The binder, an antibody Fv, covers a patch made of one helix and the loop after it, the neighbouring strands, and both ends of the target's chain. That target is a beta-hydroxyacyl-ACP dehydratase from a Rhodocyclaceae bacterium.

Target sequence: MSATFAMPVGDPVFAGHFPDQPIVPGAWLLDHVVEAATASGLTGPWRLATVKFLSPVGPGEAVTLALQPARAGGLGFTLQHGERVVASGRIEGLEG

Starting design: VH: QVQLQQWGAGLLKPSETLSLTCAVYGGSVSRYRWSWIRQPPGKGLEWIGEINRSGSTNYNPSLKSRVTISVDTSKNQFSLKLSSVTAADTAVYYCARFYTGDGVFGFDNWGQGTLVTVSS VL: DVVMTQSPLSLPVTPGEPASISCRSSQSRSPGGVVIPVDWYLQKPGQSPQLLIYLGSYRFSGVPDRFSGSGSGTDFTLKISRVEAEDVGVYYCMQKSKNSYTFGQGTKVEIK

Co-folded model of the target and the binder:
């Protein structure tokens, strides 16, 4: 699993999301967070907490994921395009 | 502070079932992820398996067919059973908590260890 | 399966000297920007293991700042900037993954 990823320019999802201004769906971005967290030892089932989508990202734009331990529990995440924060939040196991 | 106290039979014959118990003090057994980890004499650490809050287990593939980890919430304990033991199962066995709160992400609390010897 | 290989396996030190322990994973564990799923544990003589460093570089509560962890890809390092007598014991790296944990074979640090 890579820490940097991009949705391909020609992905069909952009036809419905949004024809005049294509935007990568938040769920697609968060799927990468879940995959990285579980690969790092976070046992499911999980939940996402305090998720904020701070700026959109478009087709082909690179997104870099960072994870860190969170004081409230689990792992904090940040998704960035360059220096621009795309999303942030926290992922934790339902174990509390 | 969570504290772990463990016990079980220390001497077994081949083919018997290893059975160890870990009691949890200062916290609830149902709130954390628990593991068993062993260390053969003079050798390194080997993870055996874990049980999480939902009762789901994950086992080391090399041991999976022989391992059972379970929780007894009424006694605030969790346990290890390892069936069909051989001399290769001689080790010090540790229970441990995998903690993910307070900015931690690791095995932050370990039992005192129990030596299990499998004789001939 | 991931294999974690430590070097050296034995590390005699003089108090006050730096020490460095390497751990190599058979598979890449920290592809750019993602958390490092490698911990370091110390087992002092006659004791249970204790957590030193988790997720590559985070010091557990009470661990002195002379301990530091780093690494990426397949290579991970624990450094002790100035070894003290209380630091003797066997150091283990451990890789975390979705459903398993794998320890290195250990590095015995002792006063020469």

Every structure and every change in binding here comes from prediction, not measurement. Numbering runs sequentially along each chain, following no antibody scheme. Binder residues carry VH or VL, and all others belong to the target.

What happens to the starting design with VH F105→T + VL K96→G? It ranks far worse. The phenylalanine in CDR-H3 lies against S40, G41, L42 and L75, and the lysine in CDR-L3 against S40. The variant cannot be placed reliably, but shrinking both side chains probably hollows out the middle of the interface.

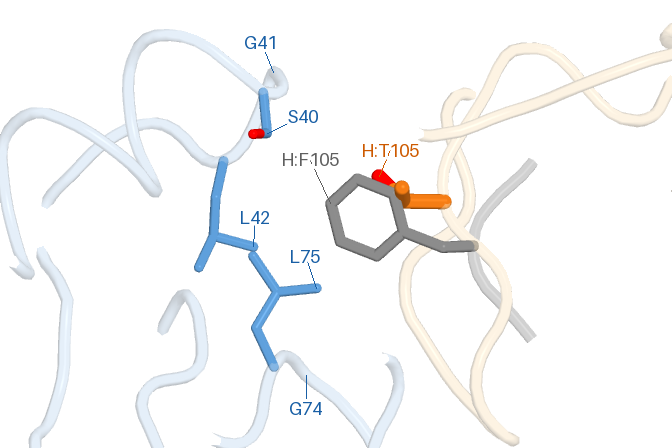
VH F105→T beside S40, G41, L42 and L75, with the old side chain gray, the new one orange and target residues blue. Each close-up shows one of several predicted models, with close polar atoms joined by dashes; the description keeps to bonds found in a majority of the models.

How about VL P37→E + VL L55→T? Predicted binding is far weaker, with no dependable structure. The CDR-L1 proline rests on S40 and the CDR-L2 leucine on P69, so making both polar may spoil this packing.

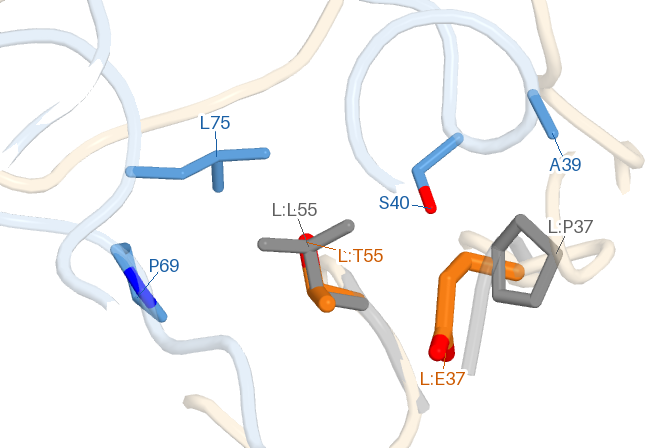
VL P37→E + VL L55→T near S40 and P69, with the variant laid onto the earlier pose.

Where does VL G32→L + VL Y58→N + VL N99→G land? It ranks about the same, so the starting design stays. The CDR-L1 glycine only grazes A3, whereas leucine meets H32 and E35 on the helix and hydrogen-bonds to E35 through its backbone. VL N58 still touches P69, and VL position 99 has no lasting contact either way. Losing the tyrosine ring may offset the gain.

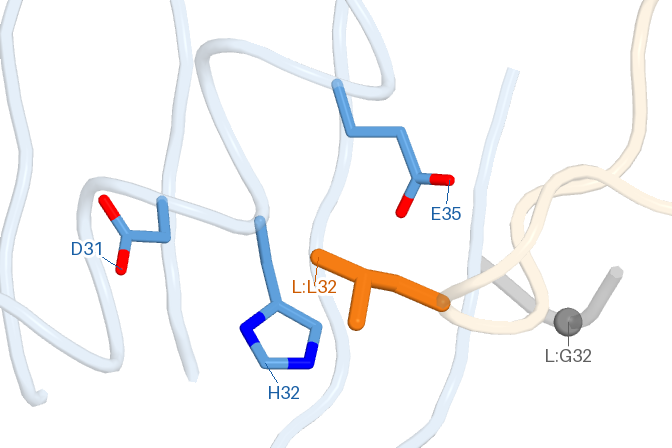
VL G32→L by D31, H32 and E35, with the old binder laid onto the new pose.

What does VL K96→Y + VL Y101→N do in CDR-L3? Predicted binding is essentially unchanged. The new tyrosine keeps the lysine's contact with S40 and adds G41, while the asparagine gives up a faint touch on G41. It looks like an even trade.

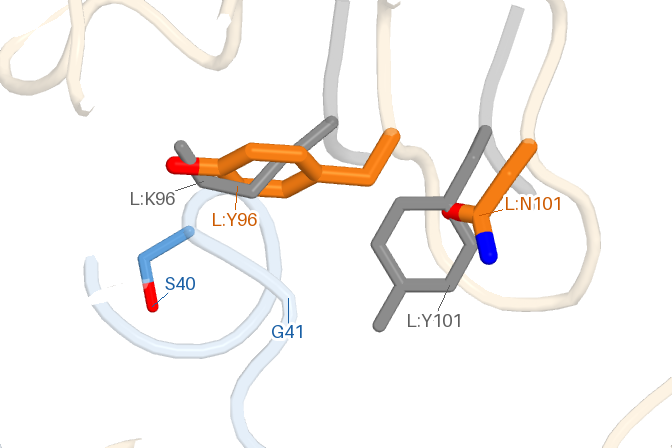
VL K96→Y + VL Y101→N next to S40 and G41.

And VH R33→Y + VL P31→V? By the model, it is about as likely to bind. The CDR-H1 arginine hydrogen-bonds to G41 and T43 and leans on E95; tyrosine instead lies against L42 and bonds to the T43 backbone. The valine exchanges a brush with M1 for contact with E35. The new contacts seem to compensate for the old.

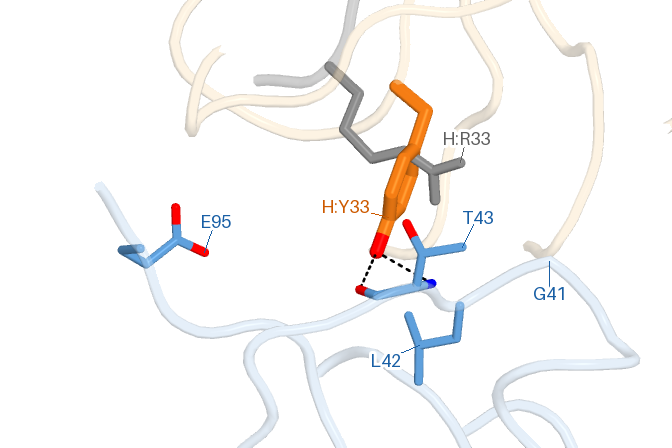
VH R33→Y among G41, L42, T43 and E95.

What follows from VH D102→R + VH G103→R + VL Y58→E? The design is far less likely to bind, by the model, and its placement is uncertain. These CDR-H3 positions originally pair backbone to backbone with R71 and A70, while the tyrosine covers P69. Bulky positive side chains beside R71 could disrupt that pairing.

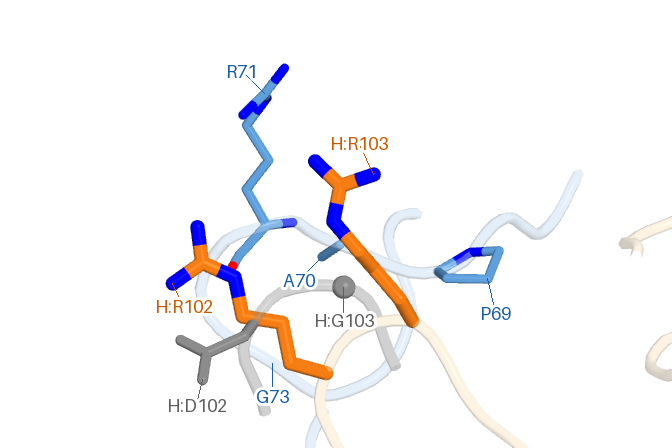
VH D102→R + VH G103→R alongside A70 and R71.

How does VH R53→I + VH F98→G + VH T100→S fare? It ranks far worse, leaving no trustworthy structure. Isoleucine cannot make the side-chain hydrogen bonds that the CDR-H2 arginine offers the backbone of L94 and E95. The phenylalanine hardly reaches G41, but it may brace CDR-H3, where the threonine's backbone pairs with G74.

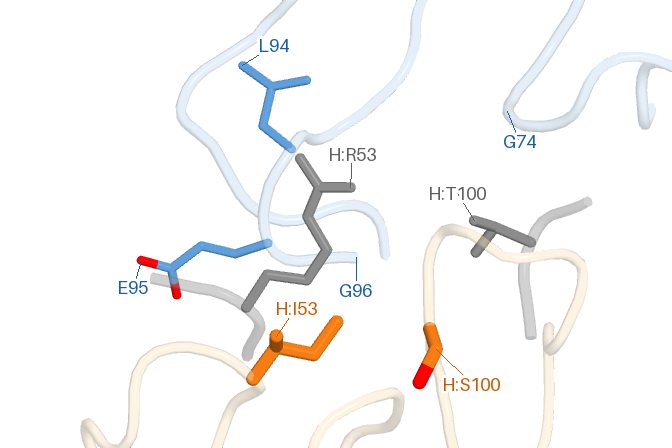
VH R53→I + VH T100→S with G74, L94 and E95.

What would you expect of VH Y32→L + VH G101→S + VH G103→R? Predicted binding is weaker, and the arrangement is unresolved. VH Y32 only skims E95, and VH G101 skims R71 and G73, but VH G103 bonds to the A70 backbone. Glycine permits unusual backbone angles, which CDR-H3 may need here.

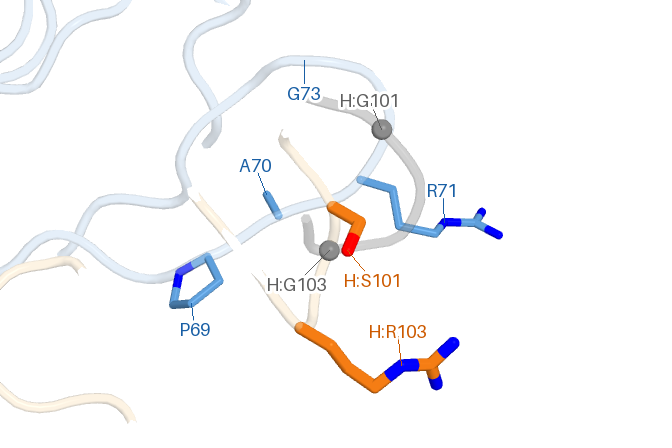
VH G101→S + VH G103→R near A70, R71 and G73.

What about VH R53→E + VH G103→D + VL L55→V? It ranks far worse and has no reliable pose. Glutamate replaces an arginine that holds E95, so charge repulsion is plausible. The trial also alters the glycine paired with A70 and shortens the leucine on P69, so the blame cannot be assigned.

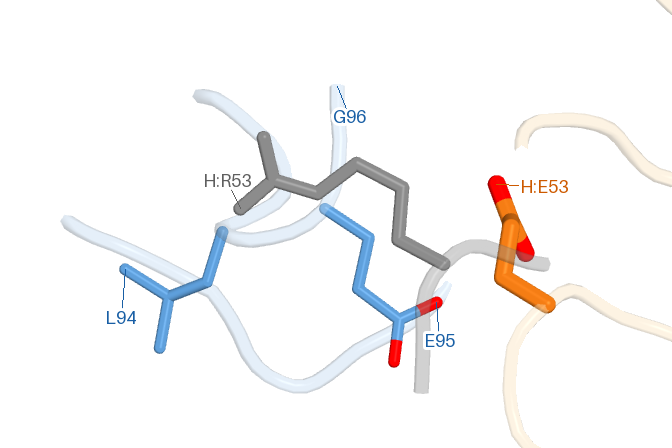
VH R53→E facing L94, E95 and G96.

How does VH N58→D + VH F98→P + VL Y58→E compare? Predicted binding is far weaker, with no clear placement. The asparagine has no stable contact and the phenylalanine scarcely meets G41. Proline might distort CDR-H3, however, and glutamate may be a poor partner for the ring of P69.

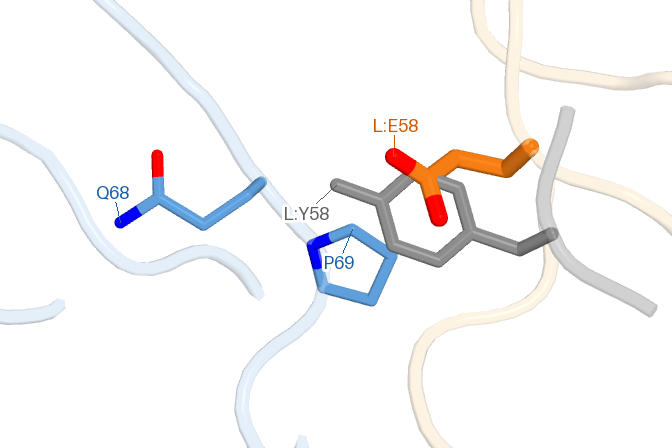
VL Y58→E beside Q68 and P69.

What comes of VL S30→G + VL G32→L? It ranks better and becomes the best design so far. Leucine replaces a marginal contact at A3 with packing against D31, H32 and E35, plus a backbone hydrogen bond to E35. Its neighbours VL P31 and VL V34 also engage E35. The new glycine, replacing a serine without firm contacts, just grazes E35 and may help the loop settle. The same leucine gave no net gain earlier, so its companions seem to matter.

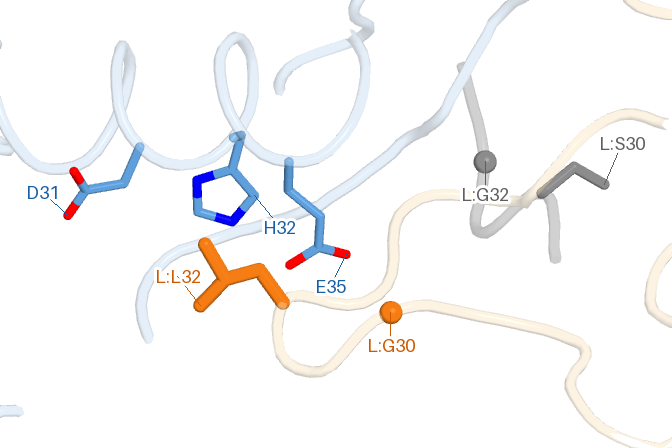
VL S30→G + VL G32→L by D31, H32 and E35, with the old binder laid onto the new pose.

With those substitutions carried forward, what does VH R53→P + VL L55→T bring? It ranks worse, and the binder shifts. Proline touches L94 where arginine touched E95, and threonine keeps P69 but trades S40 for M1. VH R33 lets go of G96 and VH N52 of E95, suggesting a poorer hold on the target's tail even though VH T100 picks up E95.

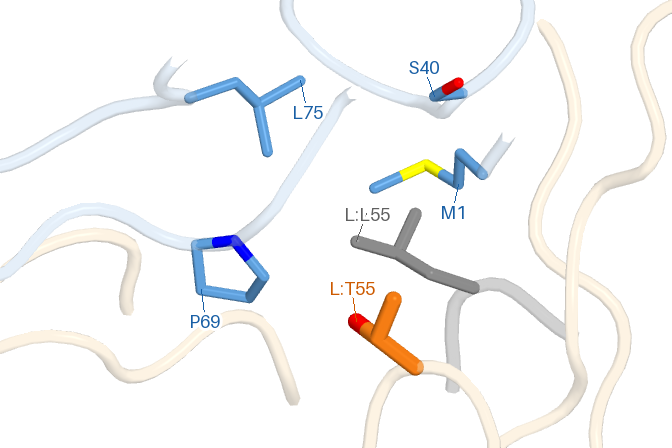
VL L55→T amid M1, S40, P69 and L75.

What is the effect of VL P31→S + VL I36→W + VL P37→S? Predicted binding is stronger, making this the best design so far and the new base. Where isoleucine touched A39, tryptophan spreads across M1, S2, A3, L65, A66 and L67. The serines largely surrender the prolines' contacts with E35, M1 and A39. A broad ring on this mostly nonpolar patch probably helps, though removing the prolines may be what lets it get there.

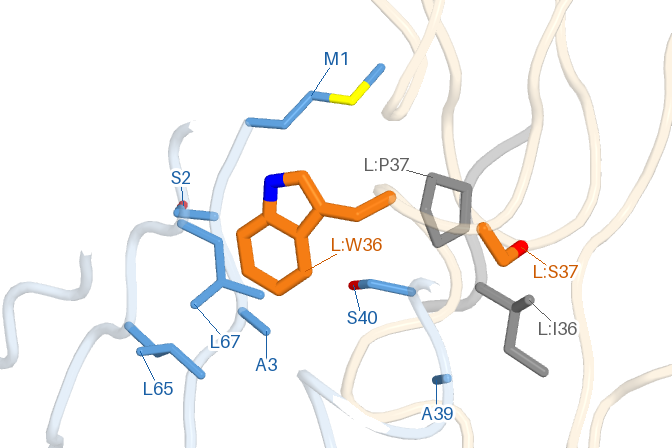
VL I36→W + VL P37→S near M1, A3, A39, L65 and L67, with the old binder laid onto the new pose.

Where does VH R33→S + VH R53→G + VL Y101→A leave us? The model finds it less likely to bind. Between them, the arginines hydrogen-bond to the backbone of G41, L94, E95 and G96, while the tyrosine brushes G41. No replacement keeps a steady contact, and VH N52 and VH S54 lose interactions with E95. Releasing the tail is the likely cost.

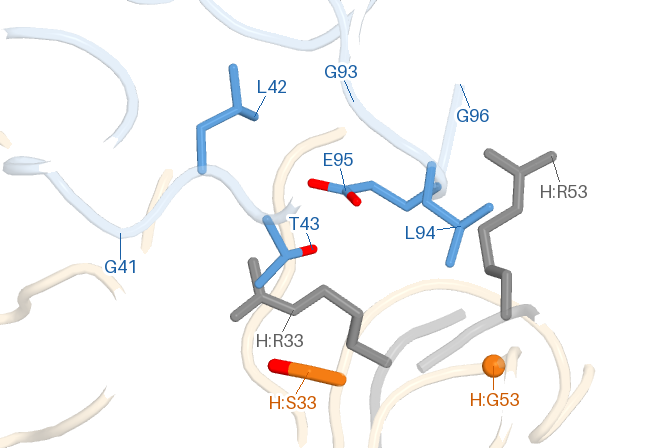
VH R33→S + VH R53→G with G41, L94, E95 and G96.

And VL G33→W + VL V35→I? It ranks about level and is not kept. Where glycine skimmed the helix, tryptophan covers A3, F5, H32, E35, A36, A39 and L65 and hydrogen-bonds to E35. Isoleucine extends valine's M1 contact to S2 and A3. But VL L32 loses H32 and E35, so the neighbours may be competing for one surface.

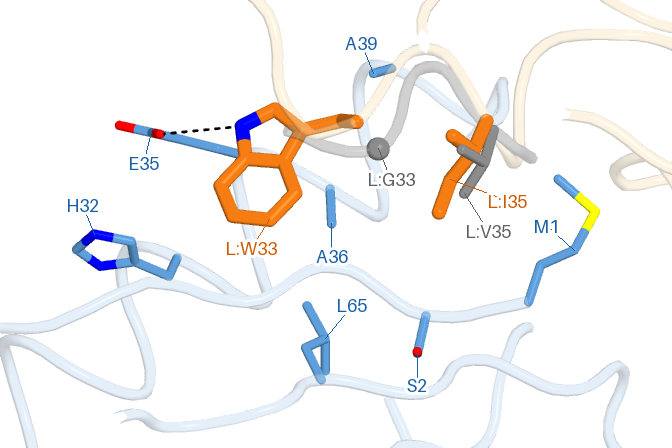
VL G33→W + VL V35→I against M1, H32, E35 and A36.

What do you make of VH S56→R + VL Y101→K? Predicted binding stays about the same, and neither substitution is kept. Arginine turns a faint CDR-H2 contact with E95 into a salt bridge, while lysine loses the tyrosine's light touch on G41. E95 already has arginines around it, so another may add little.

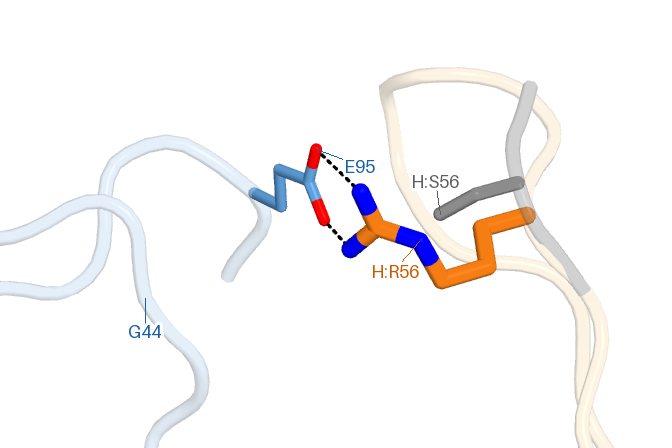
VH S56→R near G44 and E95.

How does VL L55→N + VL Y58→F turn out in CDR-L2? It ranks worse. Leucine sits against P69 and L75, whereas asparagine only skirts M1, S40 and L75. Phenylalanine keeps Q68 and P69 but lacks the hydroxyl that bonds to the L67 backbone. VH D102 also loses its bond to R71, and any of these losses could contribute.

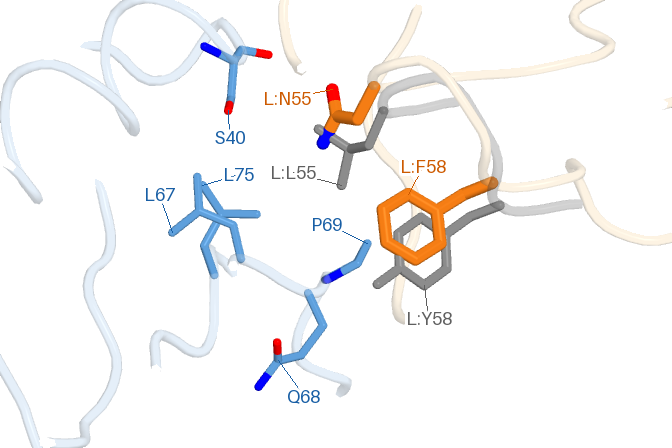
VL L55→N + VL Y58→F beside L67, Q68, P69 and L75.

The best design overall is therefore the start with VL S30→G + VL P31→S + VL G32→L + VL I36→W + VL P37→S, all in CDR-L1. It ranks far better than the start, and its interface is predicted with confidence.

Final design: VH: QVQLQQWGAGLLKPSETLSLTCAVYGGSVSRYRWSWIRQPPGKGLEWIGEINRSGSTNYNPSLKSRVTISVDTSKNQFSLKLSSVTAADTAVYYCARFYTGDGVFGFDNWGQGTLVTVSS VL: DVVMTQSPLSLPVTPGEPASISCRSSQSRGSLGVVWSVDWYLQKPGQSPQLLIYLGSYRFSGVPDRFSGSGSGTDFTLKISRVEAEDVGVYYCMQKSKNSYTFGQGTKVEIK

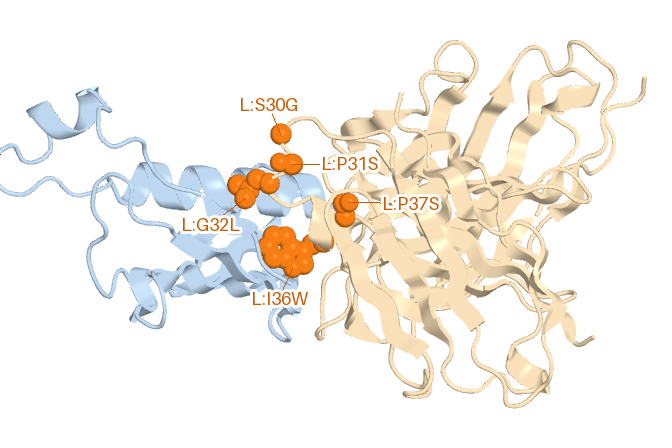
The whole final complex, with the target pale blue, the binder pale orange and side chains that differ from the start as orange spheres.

So what does this target want? The predictions favor large hydrophobic side chains in CDR-L1: VL L32 against A3, F5 and the helix, and VL W36 across the N-terminus and L65 to L67, with small residues nearby. They favor keeping aromatic VH F105 over S40 to L42 and L75, and nonpolar VL L55 with VL Y54 and VL Y58 around P69. The polar contacts go largely to the target's backbone: VH R33 and VH R53 hold the C-terminal tail, while VH T100, VH D102 and VH G103 pair with G74, R71 and A70.

Because the substitutions come in groups, each single-position preference is an inference. Still, designs rank worse whenever they replace VH R53, VH F98 or VL L55, put a charged side chain at VH G103, or shrink VH F105. Further bulk beside VL L32 and another arginine at E95 add contacts without improving predicted binding.